Editing a nanobody against a ketosteroid isomerase homolog

The target is a ketosteroid isomerase homolog from Bacteroidota.

Target sequence: MKKIIYTAKVLVILILSSISSYAQQFNGNRDDIDVILKNTAQFSAYVMASDYQGISNSYTADAKIFPNKSNILSGDSIIEYWTLPEGISTPYHKIRQEEITIVGNTAYDYGYYEGKTKHKDGRISTWAGKYVIVWKKVDADWKMYLDIWNSTPQQSLP

Starting nanobody, numbered sequentially along the chain: QVQLVESGGGLVQAGGSLRLSCAASESTSGVIKMGWFRQAPGPEREFVATISLSDGGTYYRNSVKGRFTISRDNAKNTVYLQMNNMKPEDTAVYYCAAIELPPDNPGDRLYYWGQGTQVTVSS

Co-folded model of the target and the binder:
Amino acid sequence: MKKIIYTAKVLVILILSSISSYAQQFNGNRDDIDVILKNTAQFSAYVMASDYQGISNSYTADAKIFPNKSNILSGDSIIEYWTLPEGISTPYHKIRQEEITIVGNTAYDYGYYEGKTKHKDGRISTWAGKYVIVWKKVDADWKMYLDIWNSTPQQSLP
Amino acid sequence: QVQLVESGGGLVQAGGSLRLSCAASESTSGVIKMGWFRQAPGPEREFVATISLSDGGTYYRNSVKGRFTISRDNAKNTVYLQMNNMKPEDTAVYYCAAIELPPDNPGDRLYYWGQGTQVTVSS
């Protein structure tokens, strides 16, 4: 009986350890988090579709973005930043949250991103990085208010 | 490195017109867009207009649509901003910009700036 109990405890610890090593942290109202997760996936879809109006509408009217080696950009500068010339596109874009914390009508969100650029000559470039986004609740929706990112060291992608 | 030289700024009365030009002193290889940003007193530099170097597509700040026109000559090393029906809120230092996709991280942008030219619209 004692040996069976120890074996079951070890098995549970290993299972919990595996789950814990992969778990994202979402702190706050579930409905609000679900909207943020949906809007994050929609943002990546807009990027991959070159839907620059959809991208712009994902931000609050007073939003700021913080591109690397650039001034802080706001307003119409945000849609200009995302707009690529014809023949250049982003066929792959993904955001993976590590943690979201809701505090009233504000959310703090950080994680990692990756994407691919298709150049005019057909060449594909892969990129990855990390971000922090501050979200604001606007009516029943959530939009990005502050968005900062920078690249991570180059990683092997399959 | 791309170096940019702006010209054409100055003082104009409300309702008047000015034309800015920006010459690139070196090859624009790797540059995807050129255009104009402006900075009124304060920390922020705001987008005004850009033009794609590959397809000629133009993009404008909403407050200048219909009043400002960006263009590029056949040499492709010079861009122009025609500013018509100017308003006091257009008063700013105007900066020419060239925008490149960084070779090692094309998910980002690399901005090259001119020195700026003052535009003042009197009421």

All structures and effects on binding here are computed predictions, not measurements.

The first mutant, E100M, is predicted to be affinity-enhancing. Neither glutamate nor methionine at this CDR3 position makes a lasting contact with the target, so contacts do not explain the gain. E100M is carried forward, and this mutant becomes the reference, the design on which edits are made and against which they are judged.

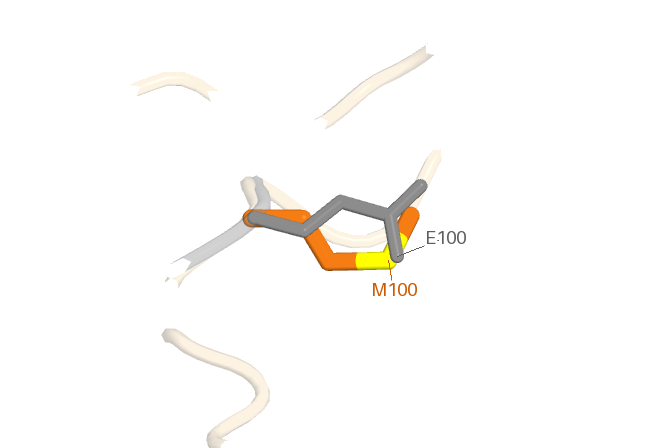
E100M, with the old side chain gray and the new one orange; target residues, blue in close-ups, are too distant to appear here. Throughout, dashed lines are the polar contacts of just the one model drawn; a bond that most other predictions lack is treated as absent in the text.

The predicted affinity class for Y111F is compromised. In CDR3, Tyr111 rests against the target's Ser70. Phenylalanine keeps that contact and adds the target's Tyr81, so the contacts give no clear reason for the decline. Tyr111 stays.

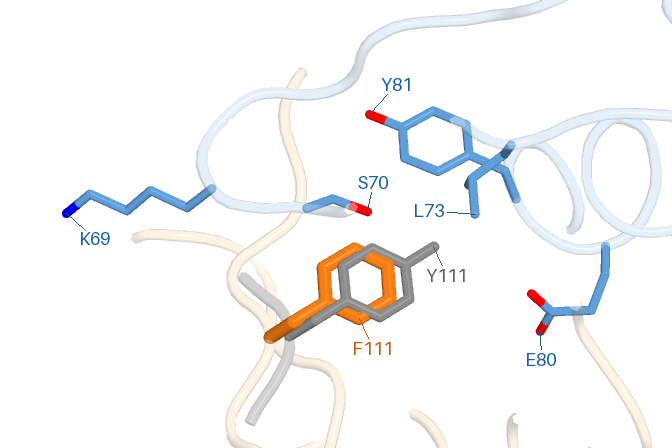
Y111F among target residues including Ser70, Glu80 and Tyr81.

If Y59M/N105T is applied to the binder, predicted binding goes up sharply. In CDR2, Tyr59 meets only the target's Thr83, whereas methionine also reaches Ile79 and Glu80. A flexible, nonpolar chain may fit this helical surface better than a rigid ring. In CDR3, Asn105 hydrogen-bonds to the target's Ser151, which threonine only grazes. Neither edit is tested alone, so neither can take the credit. Both enter the reference.

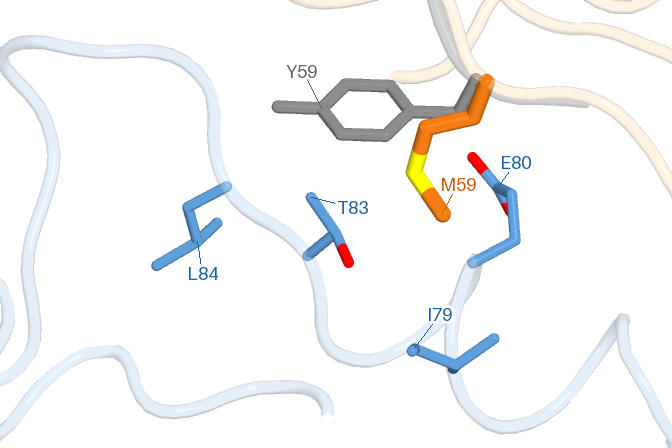
Y59M beside the target's Ile79, Glu80, Thr83 and Leu84.

If R109Q is introduced, binding is expected to weaken greatly. Arg109, in CDR3, lies against the target's Tyr81 and hydrogen-bonds to its backbone. Glutamine does both, and the binder even gains contacts elsewhere with the target's Lys69, Asn71 and Pro85. Contacts therefore do not explain the loss. Arginine's positive charge may suit the backbone carbonyls at this helix end, but that is an inference. Arg109 stays.

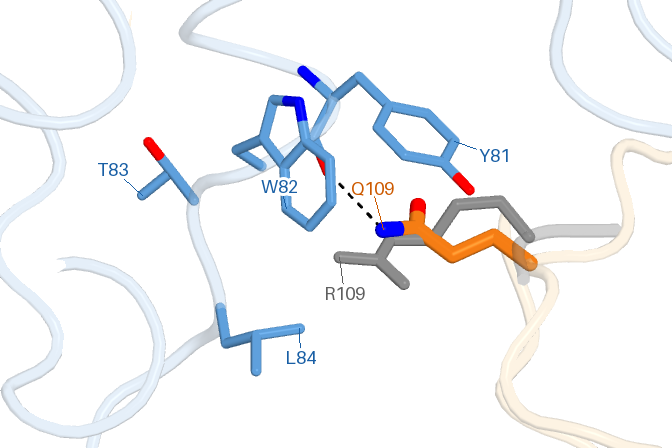
R109Q beside the target's Tyr81, Trp82, Thr83 and Leu84.

Mutant P102D is classified as affinity-enhancing in the prediction. Pro102, in CDR3, has no stable partner on the target, while aspartate forms a salt bridge with the target's Lys69. The binder's Leu110 also settles against that lysine. Lysine offers both a charged tip and a hydrocarbon stem, and engaging the two together plausibly accounts for the gain. P102D joins the reference.

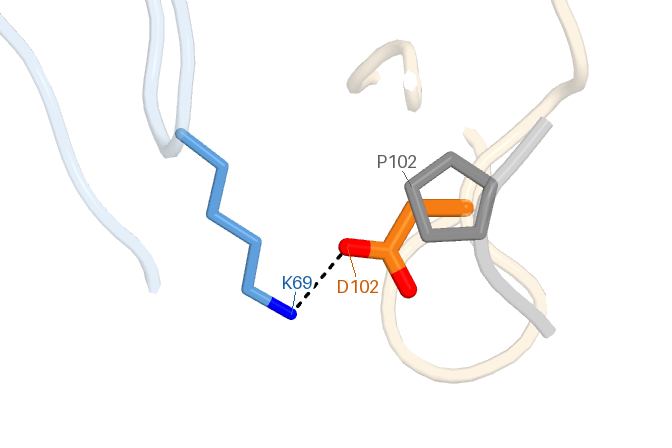
P102D with the target's Lys69.

For D102W, computed affinity is severely compromised. Tryptophan still touches the target's Lys69 but cannot form the salt bridge. Other CDR3 contacts also disappear: Thr105 with the target's Ser151, Asp108 with Asn68, and Leu110 with Lys69. This suggests that the charge pair helps seat the loop and that bulk is no substitute. Asp102 stays.

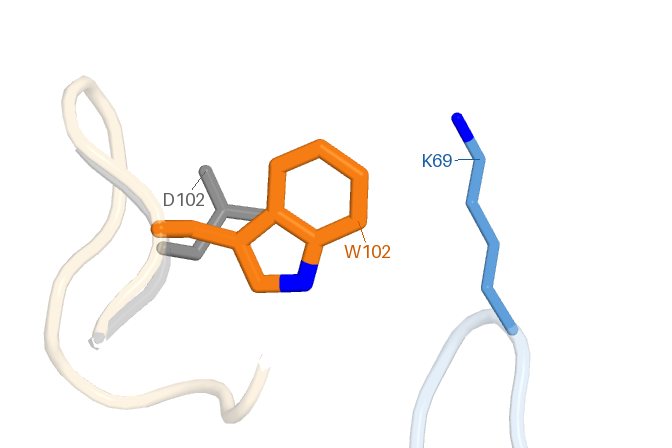
D102W with the target's Lys69.

With L101D/D108N applied to CDR3, predicted binding goes down steeply. Leu101 brushes the target's Leu84, Ile88, Thr117 and His119, while aspartate retains only a faint touch on His119. Asp108 hydrogen-bonds to the target's Asn68 and Trp149; asparagine bonds to Trp149 and Ser151 and merely leans on Asn68. The binder's Thr105 gains a bond to Asn68, but its Pro106 loses the target's Thr117, His119 and Ser125. A charge near nonpolar residues, or the rearranged hydrogen bonds, could be displacing the loop. Neither edit is kept.

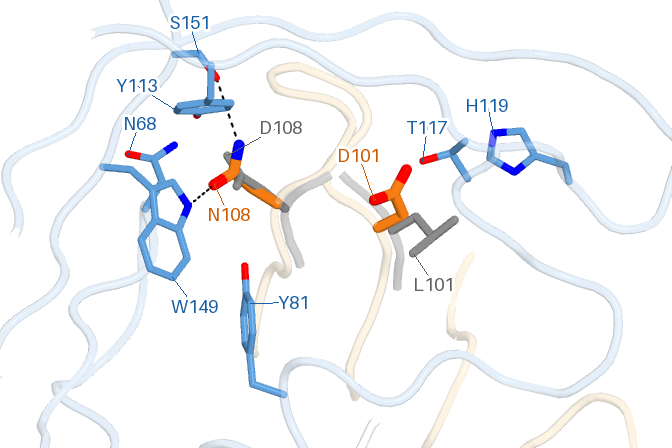
L101D/D108N with target residues including Asn68, His119, Trp149 and Ser151.

Introducing P106Y/R109D into CDR3 is predicted to weaken binding greatly. The mutant cannot be placed reliably on the target, so its contacts are unknown. In the reference, Pro106 nestles among the target's Thr117, His119, Ser125 and Trp127, and Arg109 holds Tyr81. Tyrosine may be too large for the proline's site, and aspartate cannot donate arginine's side-chain hydrogen bond. Either could be responsible, and both are dropped.

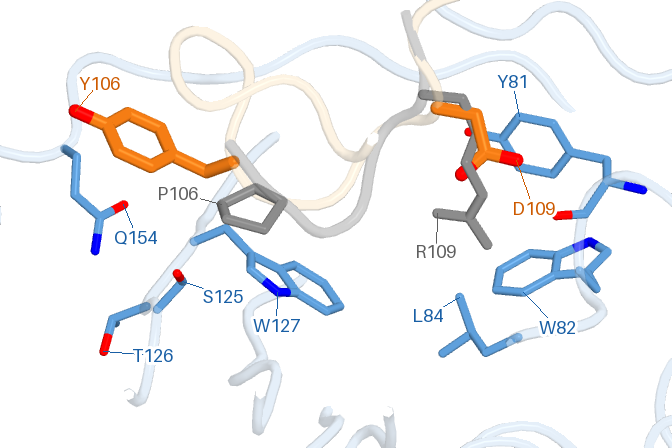
P106Y/R109D near target residues including Tyr81, Ser125 and Trp127.

Mutant K33H/D102L is predicted to be strongly affinity-reducing. It also yields no trustworthy binding arrangement. In the reference, Lys33 of CDR1 forms a salt bridge with the target's Glu80 and hydrogen-bonds to the backbone of Glu80 and Thr83, while Asp102 pairs with the target's Lys69. Histidine is shorter and mostly neutral, and leucine is uncharged, so the loss of charge pairing is a likely cause. The reference is unchanged.

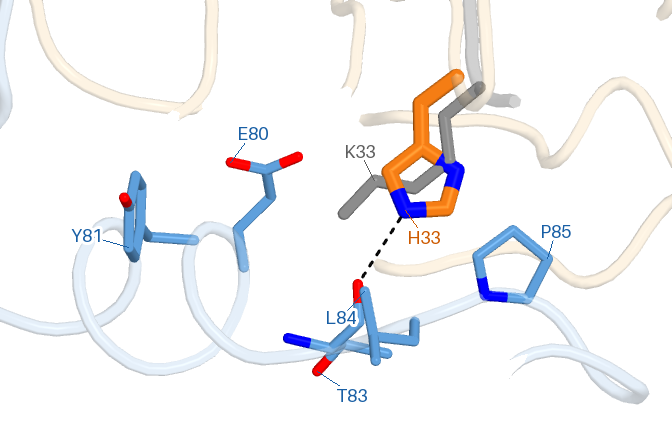
K33H near the target's Glu80, Thr83 and Pro85.

The predicted class for I99G/L110D, both in CDR3, is severely compromised. Glycine gives up Ile99's light touch on the target's Glu80. Aspartate keeps Leu110's contact with the target's Lys69 and adds a salt bridge. Elsewhere the binder gains contacts with the target's Glu80, Leu84 and Ile88, but Ser52 loses Pro85 and Asp108 loses Asn68. Glycine may loosen the loop's base, or another acid near Asp102 and Asp108 may be unfavorable. A new salt bridge does not ensure a predicted gain, and both edits are dropped.

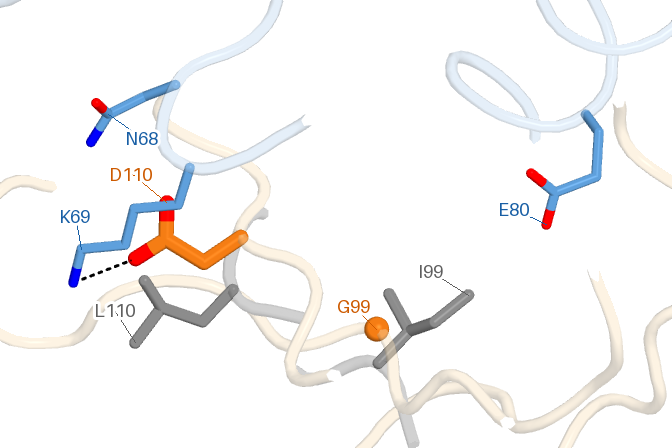
I99G/L110D with the target's Asn68, Lys69 and Glu80.

If Y111T is applied, modelled binding stays about flat. Threonine loses the tyrosine's contact with the target's Ser70, while the binder's Asp108 and Leu110 let go of Asn68 and Lys69. The ring thus seems dispensable. Threonine and tyrosine share a hydroxyl that phenylalanine lacks, so polarity may matter here, though the contacts do not establish this. Tyr111 stays.

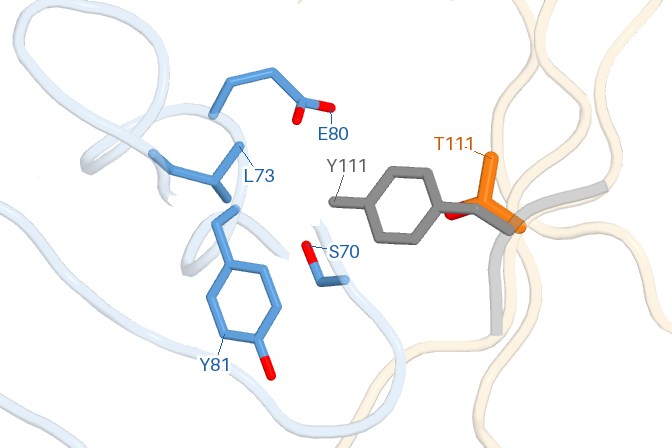
Y111T near the target's Ser70, Leu73, Glu80 and Tyr81.

If I32T/G107Q is introduced, binding is expected to weaken substantially. Ile32, in CDR1, covers the target's Pro85 and Ile88, but threonine reaches only Pro85. The binder's Ser52 loses Pro85, although Leu101 picks up Ile88. In CDR3, Gly107 only skims the target, whereas glutamine lies against the target's Tyr113, Trp127 and Trp149, hydrogen-bonds to Tyr113, and bonds through its backbone to Tyr81. Poorer cover of a nonpolar patch may outweigh these additions, but the edits are not separated. Neither is kept.

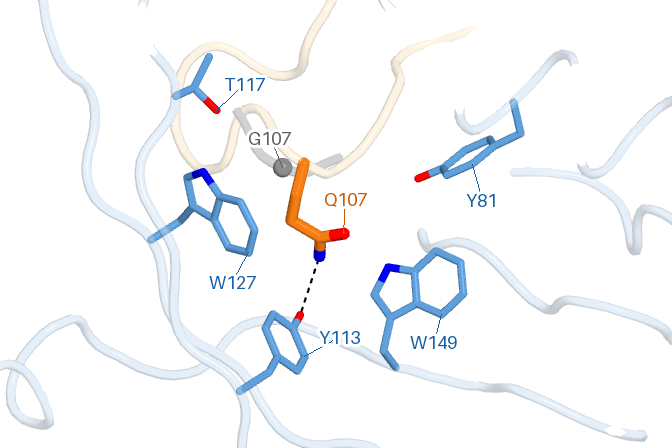
G107Q among the target's Tyr81, Tyr113, Trp127 and Trp149.

Mutant S52F is computed to be affinity-neutral. In CDR2, Ser52 touches the target's Pro85, and phenylalanine extends this to Thr83 and Leu84. The binder's Arg109 and Tyr111 also gain contacts, but Thr50 loses its hydrogen bond to the target's Glu80 and Asp55 no longer rests on Glu86. Gains and losses may cancel. Ser52 stays.

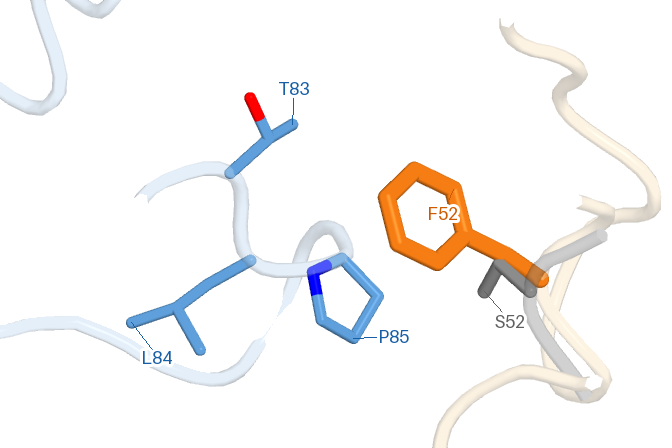
S52F beside the target's Thr83, Leu84 and Pro85.

Predicted affinity for K33Y/I99K is essentially unaltered. Tyrosine gives up Lys33's polar bonds and lies along the target's Thr83, Leu84 and Pro85. Lys99 goes well beyond isoleucine's light touch, taking over the salt bridge to the target's Glu80 and bonding to the backbone of Glu80, Tyr81 and Thr83. The binder's Arg109 gains contact with Trp82, while Thr50 and Ser52 lose their partners. The target appears to accept a lysine from either CDR1 or CDR3. The reference stands.

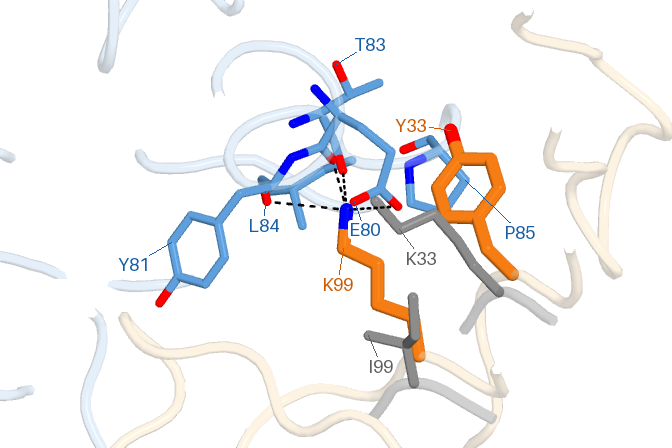
K33Y/I99K with the target's Glu80, Tyr81, Thr83, Leu84 and Pro85.

Applying D55R/R109F makes predicted binding go down. In CDR2, arginine trades Asp55's hydrogen bond to the backbone of the target's Glu86 for a salt bridge with that residue. Phenylalanine at 109 contacts the target's Tyr81 and Leu84 but lacks the bond to the Tyr81 backbone. The binder's Ser52, Ser54 and Asp108 lose contacts, while Lys33 and Arg61 gain some. The decline fits a preference for Arg109, although D55R may contribute. Both edits are dropped.

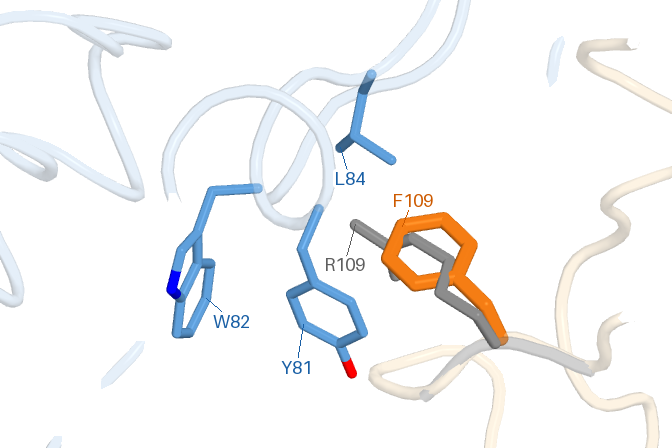
R109F beside the target's Tyr81, Trp82 and Leu84.

If G107R is introduced, binding is predicted to stay about the same. Where glycine skims the target's Tyr81, Thr117 and Trp127, arginine reaches Trp82, Tyr113, Trp127 and Trp149, hydrogen-bonds to His93, and bonds through its backbone to Tyr81. The binder's Asp108 loses the target's Asn68. This aromatic site has room for a long side chain, but the cost of burying a polar group may offset the added contact. Gly107 stays.

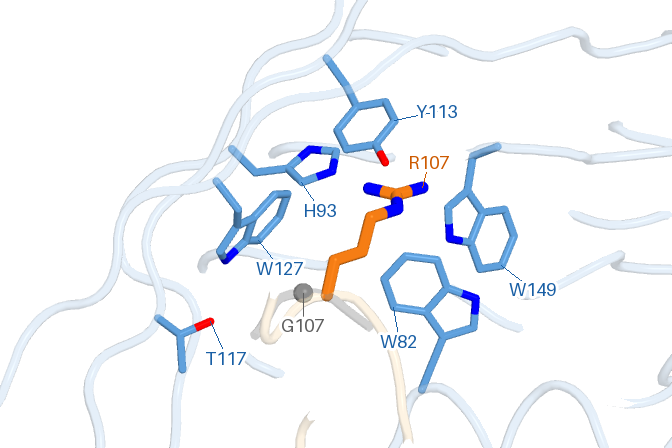
G107R among target residues including Trp82, His93, Tyr113, Trp127 and Trp149.

The best design overall is Y59M/E100M/P102D/N105T. Its interface is modelled with confidence, and its predicted binding is far better than that of the starting nanobody.

Final sequence: QVQLVESGGGLVQAGGSLRLSCAASESTSGVIKMGWFRQAPGPEREFVATISLSDGGTMYRNSVKGRFTISRDNAKNTVYLQMNNMKPEDTAVYYCAAIMLDPDTPGDRLYYWGQGTQVTVSS

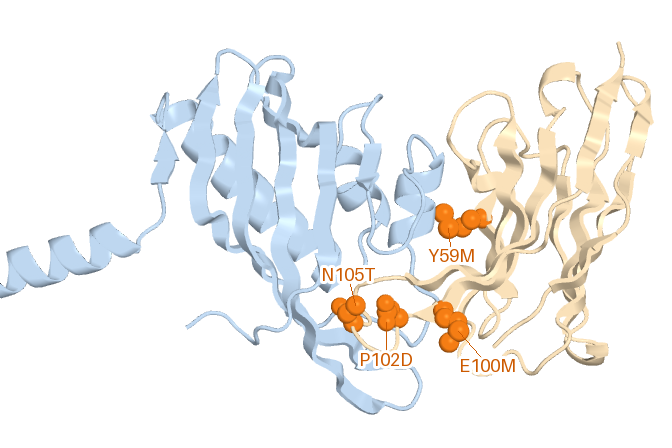
The final complex, with the target pale blue, the binder pale orange and the changed side chains as orange spheres.

The predictions favor a binder that supplies a lysine, from position 33 or 99, to the target's Glu80 and nearby backbone, an aspartate at 102 for the target's Lys69, and an arginine at 109 for Tyr81. They also favor Met100, for unclear reasons, and Met59 together with Thr105. With less certainty, since the evidence comes from paired edits, they favor nonpolar Ile32 and Leu101 near the target's Ile88, compact Pro106 against the strand residues around Trp127, and Asp108 for Asn68 and Trp149. The framework's Glu44, Phe47 and Asn62 contact the target's Lys64 and its Ser74 to Glu80 stretch, but are untested.

The predictions argue against removing the charge at 102 or 109, placing phenylalanine at 111, and combining Gly99 with Asp110. Larger side chains at 52 and 107 can be tolerated, but their extra contacts bring no predicted gain.